A nanobody against a Bacteroidota N-acetyltransferase domain-containing protein

The surface this nanobody covered was a stretch of beta strands and adjoining loops in the N-terminal half of an N-acetyltransferase domain-containing protein from Bacteroidota. It was rich in lysines and acidic residues, with a few aromatic and aliphatic side chains among them.

Target sequence: MEIKHFNGDKKGQFEAFSDEEKAGLMTYKWYDDHCITIDHTEVYSSFEGKGVGKKLIVEGVAYARKNDLKIRPTCPFAKKYLERTSDYDDVLY

Starting nanobody: QVQLQESGGGLVQPGGSLRLSCAASGSGFIITQVGWYRQDPGKGRELVALIDSDDDADYAGSVKGRFTISRDNAKNTVYLEMSSLKPEDTAVYYCNAVATDDFGRAHSFWGQGTQVTVSS

Backbone model:
Amino acid sequence: MEIKHFNGDKKGQFEAFSDEEKAGLMTYKWYDDHCITIDHTEVYSSFEGKGVGKKLIVEGVAYARKNDLKIRPTCPFAKKYLERTSDYDDVLY
Amino acid sequence: QVQLQESGGGLVQPGGSLRLSCAASGSGFIITQVGWYRQDPGKGRELVALIDSDDDADYAGSVKGRFTISRDNAKNTVYLEMSSLKPEDTAVYYCNAVATDDFGRAHSFWGQGTQVTVSS
């Protein structure tokens, strides 16, 4: 499973691929120069129960850490994953 | 089911222009995002341009300023206007649609691809 990252000027996304099939999608919007809002996470039905959502969030956290960014998690999955532990306090907005 | 049909590919000289079209048909889905991807043989598909349901567009750095994505809702068609084409733009171009069905489940649909070749 490979995670590909697309970053545009206003928004971006992380996509999980299994070969050439899309397994999941996590979208974000730039809130400011140092903060992204993760607003949507989707795992396609044929890939449910395979940890795809977690893989997407982990990649988003890695991106934020590498680039000194903060994350506003507004999508329910990302919010629950990031806010129920102190492990991600360094990237939470 | 959503069916996507790409067209508009071909052979063009460096510095030239092409317009790709992605015509969508089918029922039972609401399209929320369309992207243009490109692929060299033996490599993964690379997203180059993206348009959402609000007509907000974003581009990969390698094509910014040269490519424009747009949508004509009356024709159910998304376009990729490509200008100042370079040999490194040579690839098969695919459109992909993300859509939700009547039960709110997300799906992804690919077209068959159209070849763009930039060569002197």

All structures and binding outcomes here were computed, and none was checked by experiment. Residues are numbered sequentially along each chain, without an antibody numbering scheme, and belong to the nanobody unless marked as the target's. A script made each candidate from the best design so far, the template, which was replaced only when a candidate surpassed it.

In the starting model, CDR2 lay against the target's F6 and its loop from G8 to K11. Framework residues Y37, Q39 and R45 met the target's charged group of E15, E20 and K22, while CDR3 reached across target K22 to target E42 and Y44.

The first candidate carried A57->W in CDR2 and N96->D in CDR3. A57 had grazed target K11, and N96 had hydrogen-bonded to target K22. Predicted binding was improved, and this became the template. D96 formed a salt bridge with target K22, whereas W57 only brushed target K10 and K11. Nearby, D58 traded its salt bridge with target K11 for a bond to that residue's backbone. Giving target K22 a charged partner seemed the likelier source of the gain, although neither substitution was tested alone.

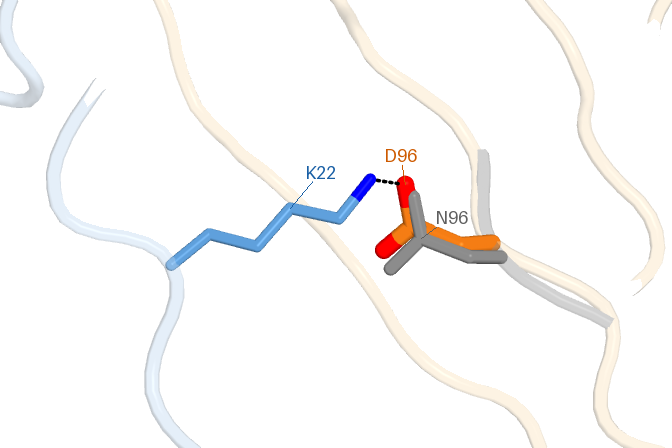
N96->D beside target K22, with the old side chain gray, the new one orange and the target blue. Dashes in these pictures mark polar contacts in a single prediction; the text follows the consensus of the predictions, so the two can differ.

Next came Q33->Y in CDR1, L50->S in CDR2 and D96->F. Q33 had hydrogen-bonded to target Q13, L50 had rested on target F6, and D96 had paired with target K22. The result was a large predicted loss, and the nanobody could not be placed reliably. Removing a charge pair and a hydrophobic contact together may have been too costly.

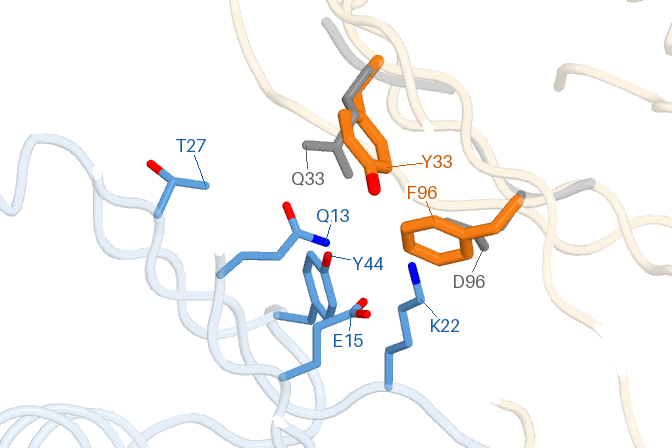
D96->F and Q33->Y laid onto the template's pose, with target Q13, E15, K22, T27 and Y44.

L50->W and S108->Y replaced the leucine on target F6 and a CDR3 serine lying against target K22 and Y44. Predicted affinity decreased sharply. No dependable binding geometry emerged, so it is only a guess that the rings were too bulky for these sites.

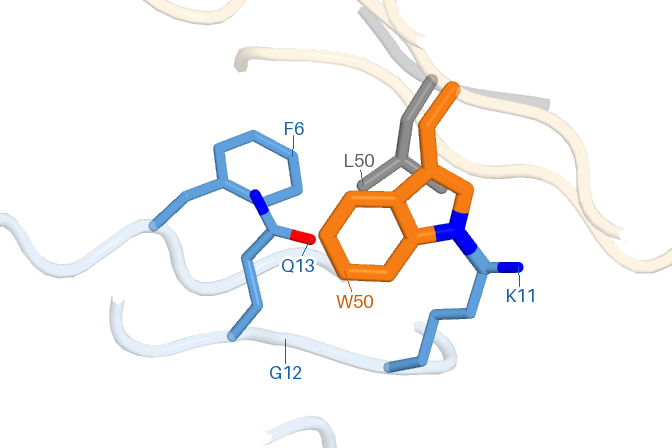
L50->W with target F6, K11, G12 and Q13.

Another candidate combined L50->F, D56->N and D58->T, all in CDR2. L50 had touched target F6, and D56 had made a backbone hydrogen bond with target K11. D58 had lain against target F6, G8 and K11 while bonding to the backbone of target D9, K10 and K11. Predicted binding was greatly reduced, with no trustworthy model of the complex. Aspartate is well suited to accepting hydrogen bonds from a loop's backbone, a role threonine might fill poorly.

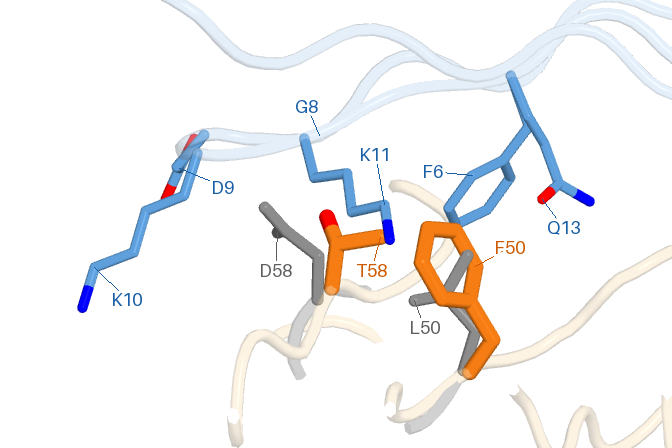
D58->T and L50->F with target F6, G8 to K11, and Q13.

L50->T was paired with V98->W, changing the contact with target F6 and a CDR3 valine that just reached target K22 and Y44. The pair was predicted to impair binding severely and left the nanobody's position uncertain. Threonine offers less hydrophobic surface than leucine, and tryptophan may have lacked room.

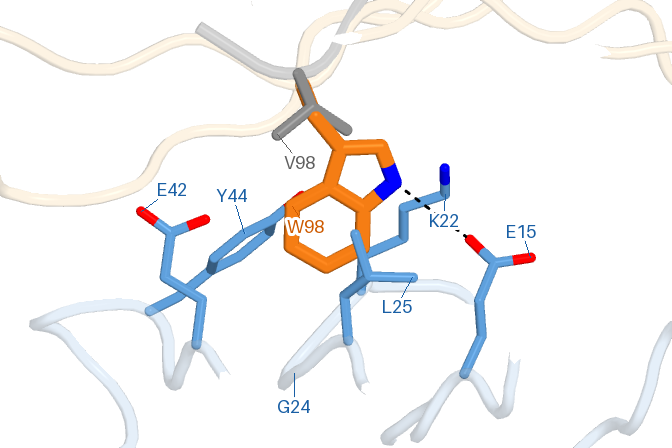
V98->W with target E15, K22, G24, L25, E42 and Y44.

With W57->Q and D96->W, the affected contacts were a light touch on target K10 and K11 and the salt bridge to target K22. A large predicted loss followed, without a credible bound arrangement. Putting a bulky neutral ring in place of the lysine's acidic partner was the more plausible cause.

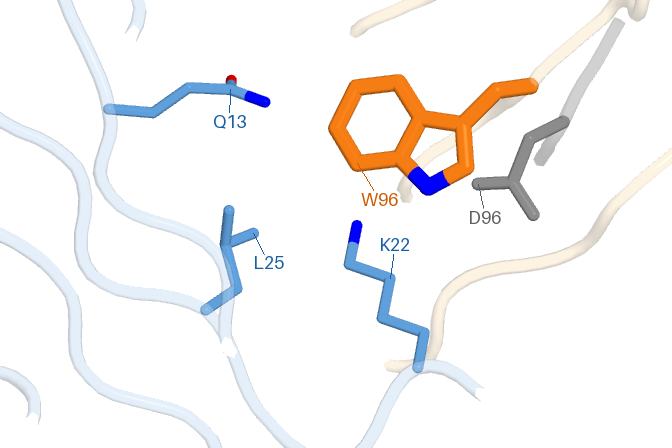
D96->W with target Q13, K22 and L25.

L50->W returned alongside Y59->F and V98->R. L50 had sat on target F6, Y59 in CDR2 had skimmed target F6, N7 and G8, and V98 had grazed target K22 and Y44. Predicted affinity decreased steeply. W50 contacted target F6 and K11, F59 brushed target F6, and R98 reached target L25. However, the hydrogen bonds from Q33 to target Q13 and from D58 to the target K11 backbone disappeared, suggesting that the larger side chains disturbed their polar neighbors.

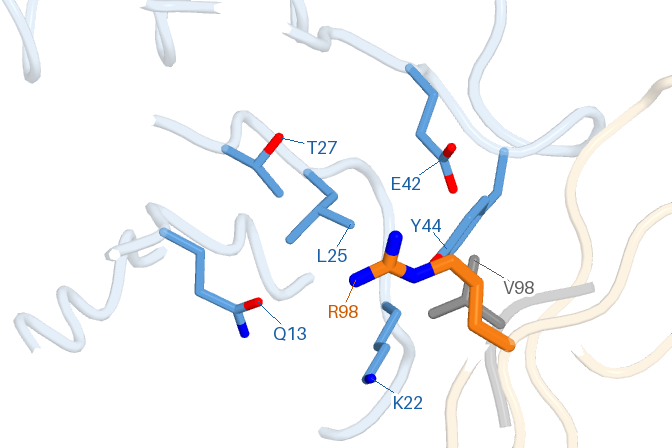
V98->R with target Q13, K22, L25, T27, E42 and Y44.

The following candidate introduced D56->E, with R105->S and A106->M in CDR3. D56 had its backbone hydrogen bond with target K11, R105 had no lasting contact, and A106 lay against target E42 and Y44. These substitutions were predicted to boost binding, and all entered the template. M106 kept alanine's partners and extended to target L25, while E56 only grazed target K11 and S105 stayed free. Methionine's long, flexible side chain probably covered the hydrophobic patch better, though its contribution was not isolated.

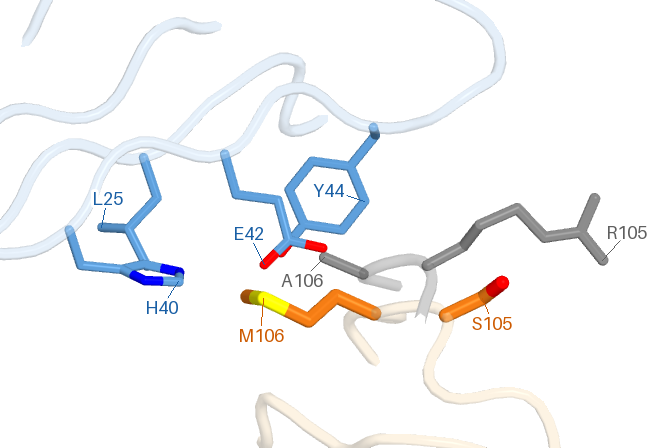
A106->M and R105->S with target L25, H40, E42 and Y44.

M106->A and S108->D then altered the methionine on target L25, E42 and Y44 and the serine on target K22 and Y44. Predicted binding was much reduced. A106 no longer reached target L25, and D108 kept serine's neighbors without forming a salt bridge to target K22. Lost packing and a poorly compensated charge may have outweighed gains elsewhere, including a salt bridge from E56 to target K29.

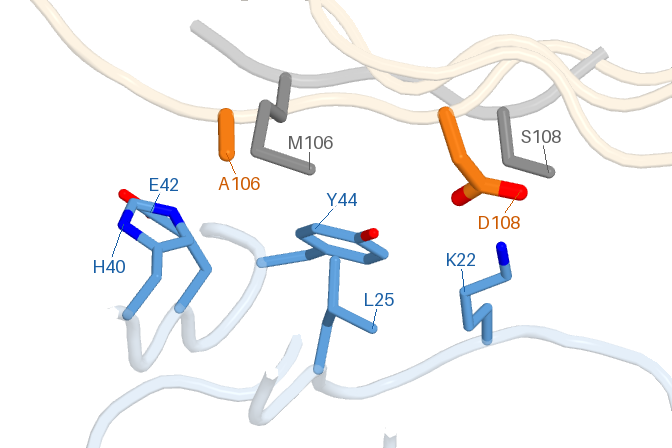
M106->A and S108->D with target K22, L25, H40, E42 and Y44.

In CDR2, D52->P and Y59->K replaced a salt-bridge partner of target K11 and the tyrosine skimming target F6 to G8. They were predicted to diminish binding greatly, and the complex could not be modelled with confidence. Proline removed a charge and may have distorted the loop, while lysine added positive charge near a lysine-bearing stretch of the target.

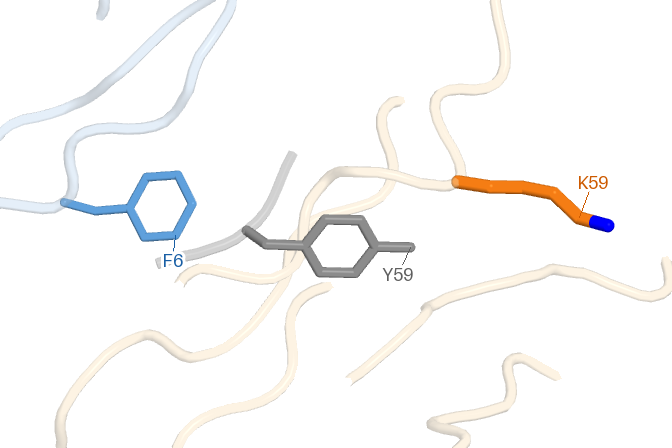
Y59->K laid onto the template's pose, with target F6.

L50->I and S108->R revisited the contact with target F6 and the site against target K22 and Y44. The predicted loss was large, and no reliable placement was found. Arginine could have crowded or repelled target K22, although isoleucine's different branching may also have mattered.

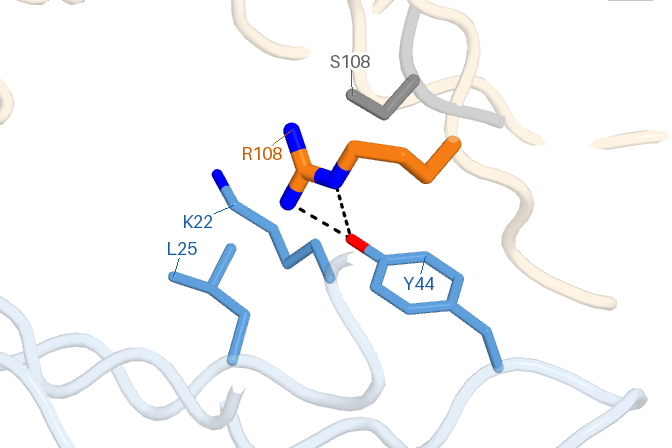
S108->R with target K22, L25 and Y44.

Q33->H, E56->D and W57->E were tried together. In the template, Q33 hydrogen-bonded to target Q13, E56 brushed target K11, and W57 made a backbone hydrogen bond with target K10. Predicted affinity decreased markedly, leaving no dependable contacts to explain why. Aspartate at 56 had been tolerated earlier, which cast more suspicion on the other two substitutions.

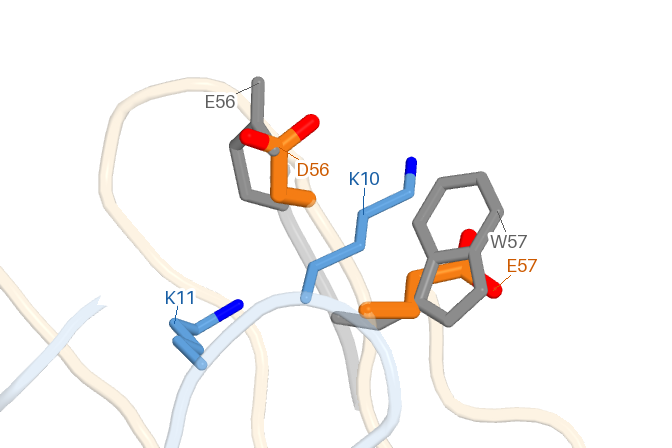
E56->D and W57->E with target K10 and K11.

D96->E lengthened the acid paired with target K22, and M106->S shortened the side chain covering target L25, E42 and Y44. Together they were predicted to impair binding heavily. E96 kept the salt bridge, and S106 gained a hydrogen bond to target E42 but fell short of target L25. A polar bond apparently did not replace hydrophobic coverage, though glutamate may also have fitted less well.

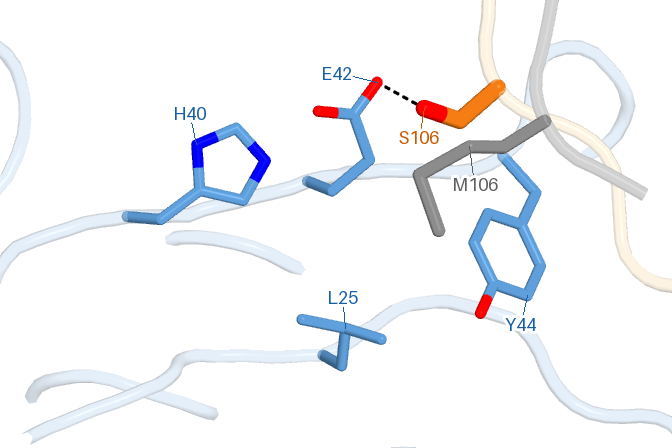
M106->S with target L25, H40, E42 and Y44.

D52->N, Y59->F and D96->S changed the acids paired with target K11 and K22, plus the tyrosine near target F6. Predicted binding was strongly reduced, and the bound geometry was unresolved. Neutralizing those acids seemed a likelier explanation than removing the tyrosine's hydroxyl.

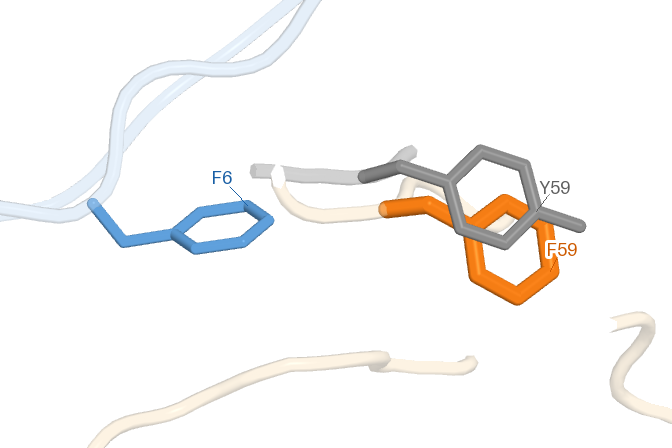
Y59->F with target F6.

A further candidate carried L50->N, D58->S and Y59->K. L50 had rested on target F6, D58 had held the target backbone from D9 to K11, and Y59 had grazed target F6 to G8. This brought a large predicted loss. N50 exchanged its contact with target F6 for a hydrogen bond to target Q13, K59 made only glancing contacts, and neither S58 nor W57 bonded to target K10. The hold on that loop and the neighboring ring had probably loosened.

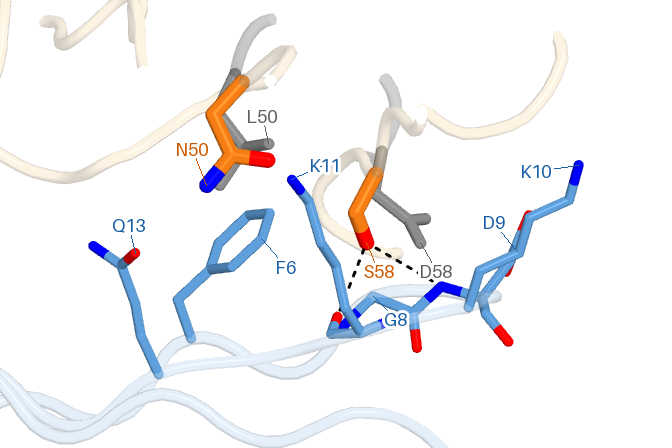
D58->S and L50->N with target F6, G8 to K11, and Q13.

D58->Y and M106->K involved both ends of the interface, the aspartate on the target's D9 to K11 backbone and the methionine on target L25, E42 and Y44. Predicted affinity decreased greatly, and the nanobody shifted. Y58 retained only target F6, which L50 no longer touched. K106 lay against target H40 and E42, with a backbone hydrogen bond to the latter, but left target L25 and Y44. Tyrosine seemed unable to reproduce aspartate's bonds, and lysine may have preferred the acid to the hydrophobic patch.

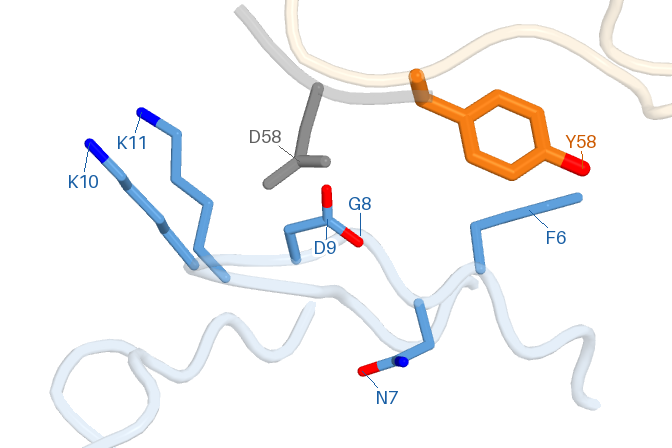
D58->Y with target F6 through K11.

T100->H and H107->Y were both in CDR3, where T100 had made no persistent contact and H107 had only brushed target Y44. They gave a predicted gain and were kept. H100 hydrogen-bonded to target E42, and Y107 settled against target S45. M106 also reached target V43 and formed a backbone-to-backbone hydrogen bond with target S45. The pair appeared to seat CDR3 more closely while preserving the existing interface.

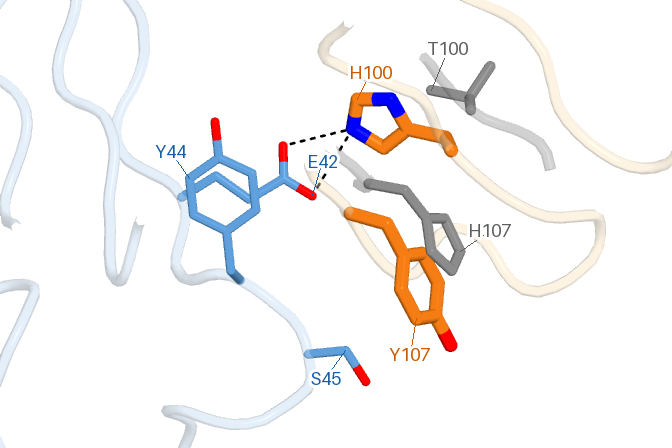
H107->Y and T100->H with target E42, Y44 and S45.

That candidate was the best overall, with a confidently modelled interface and predicted binding greatly improved over the start. It carried D56->E, A57->W, N96->D, T100->H, R105->S, A106->M and H107->Y.

Final nanobody: QVQLQESGGGLVQPGGSLRLSCAASGSGFIITQVGWYRQDPGKGRELVALIDSDDEWDYAGSVKGRFTISRDNAKNTVYLEMSSLKPEDTAVYYCDAVAHDDFGSMYSFWGQGTQVTVSS

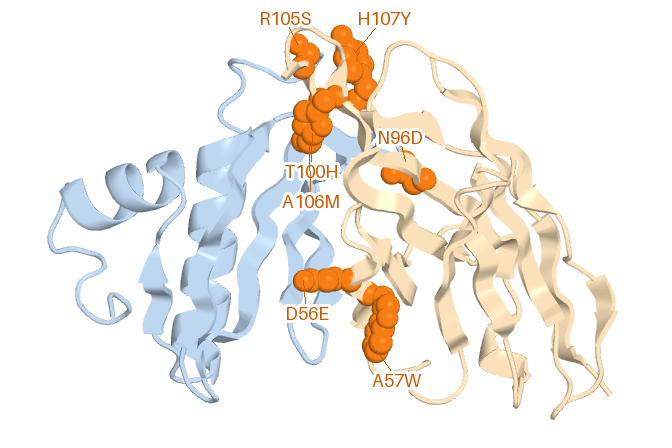
The final complex, with the target pale blue, the nanobody pale orange and side chains that differ from the start as orange spheres.

The predictions favored acids facing this target's lysines, with D96 on target K22 and D52 on target K11. They also favored D58 against the target's D9 to K11 backbone, despite the nearby negative charge of target D9. Hydrophobic coverage came from L50 on target F6 and a long, flexible M106 across target L25 and Y44, flanked by a hydrogen-bonding H100, an aromatic Y107 and a small, neutral S108. Q33 bonded to target Q13, and the unvaried framework residues Y37, Q39, R45, L47, K64 and W110 supplied much of the rest.

Because substitutions always came in groups, these preferences remain inferences. The predictions disfavored candidates that replaced L50 or D58, removed the charge at 52 or 96, put a short or charged residue in place of M106, or added bulk or charge at 98 or 108. They favored keeping those central contacts and extending CDR3's reach along the target from E42 to S45.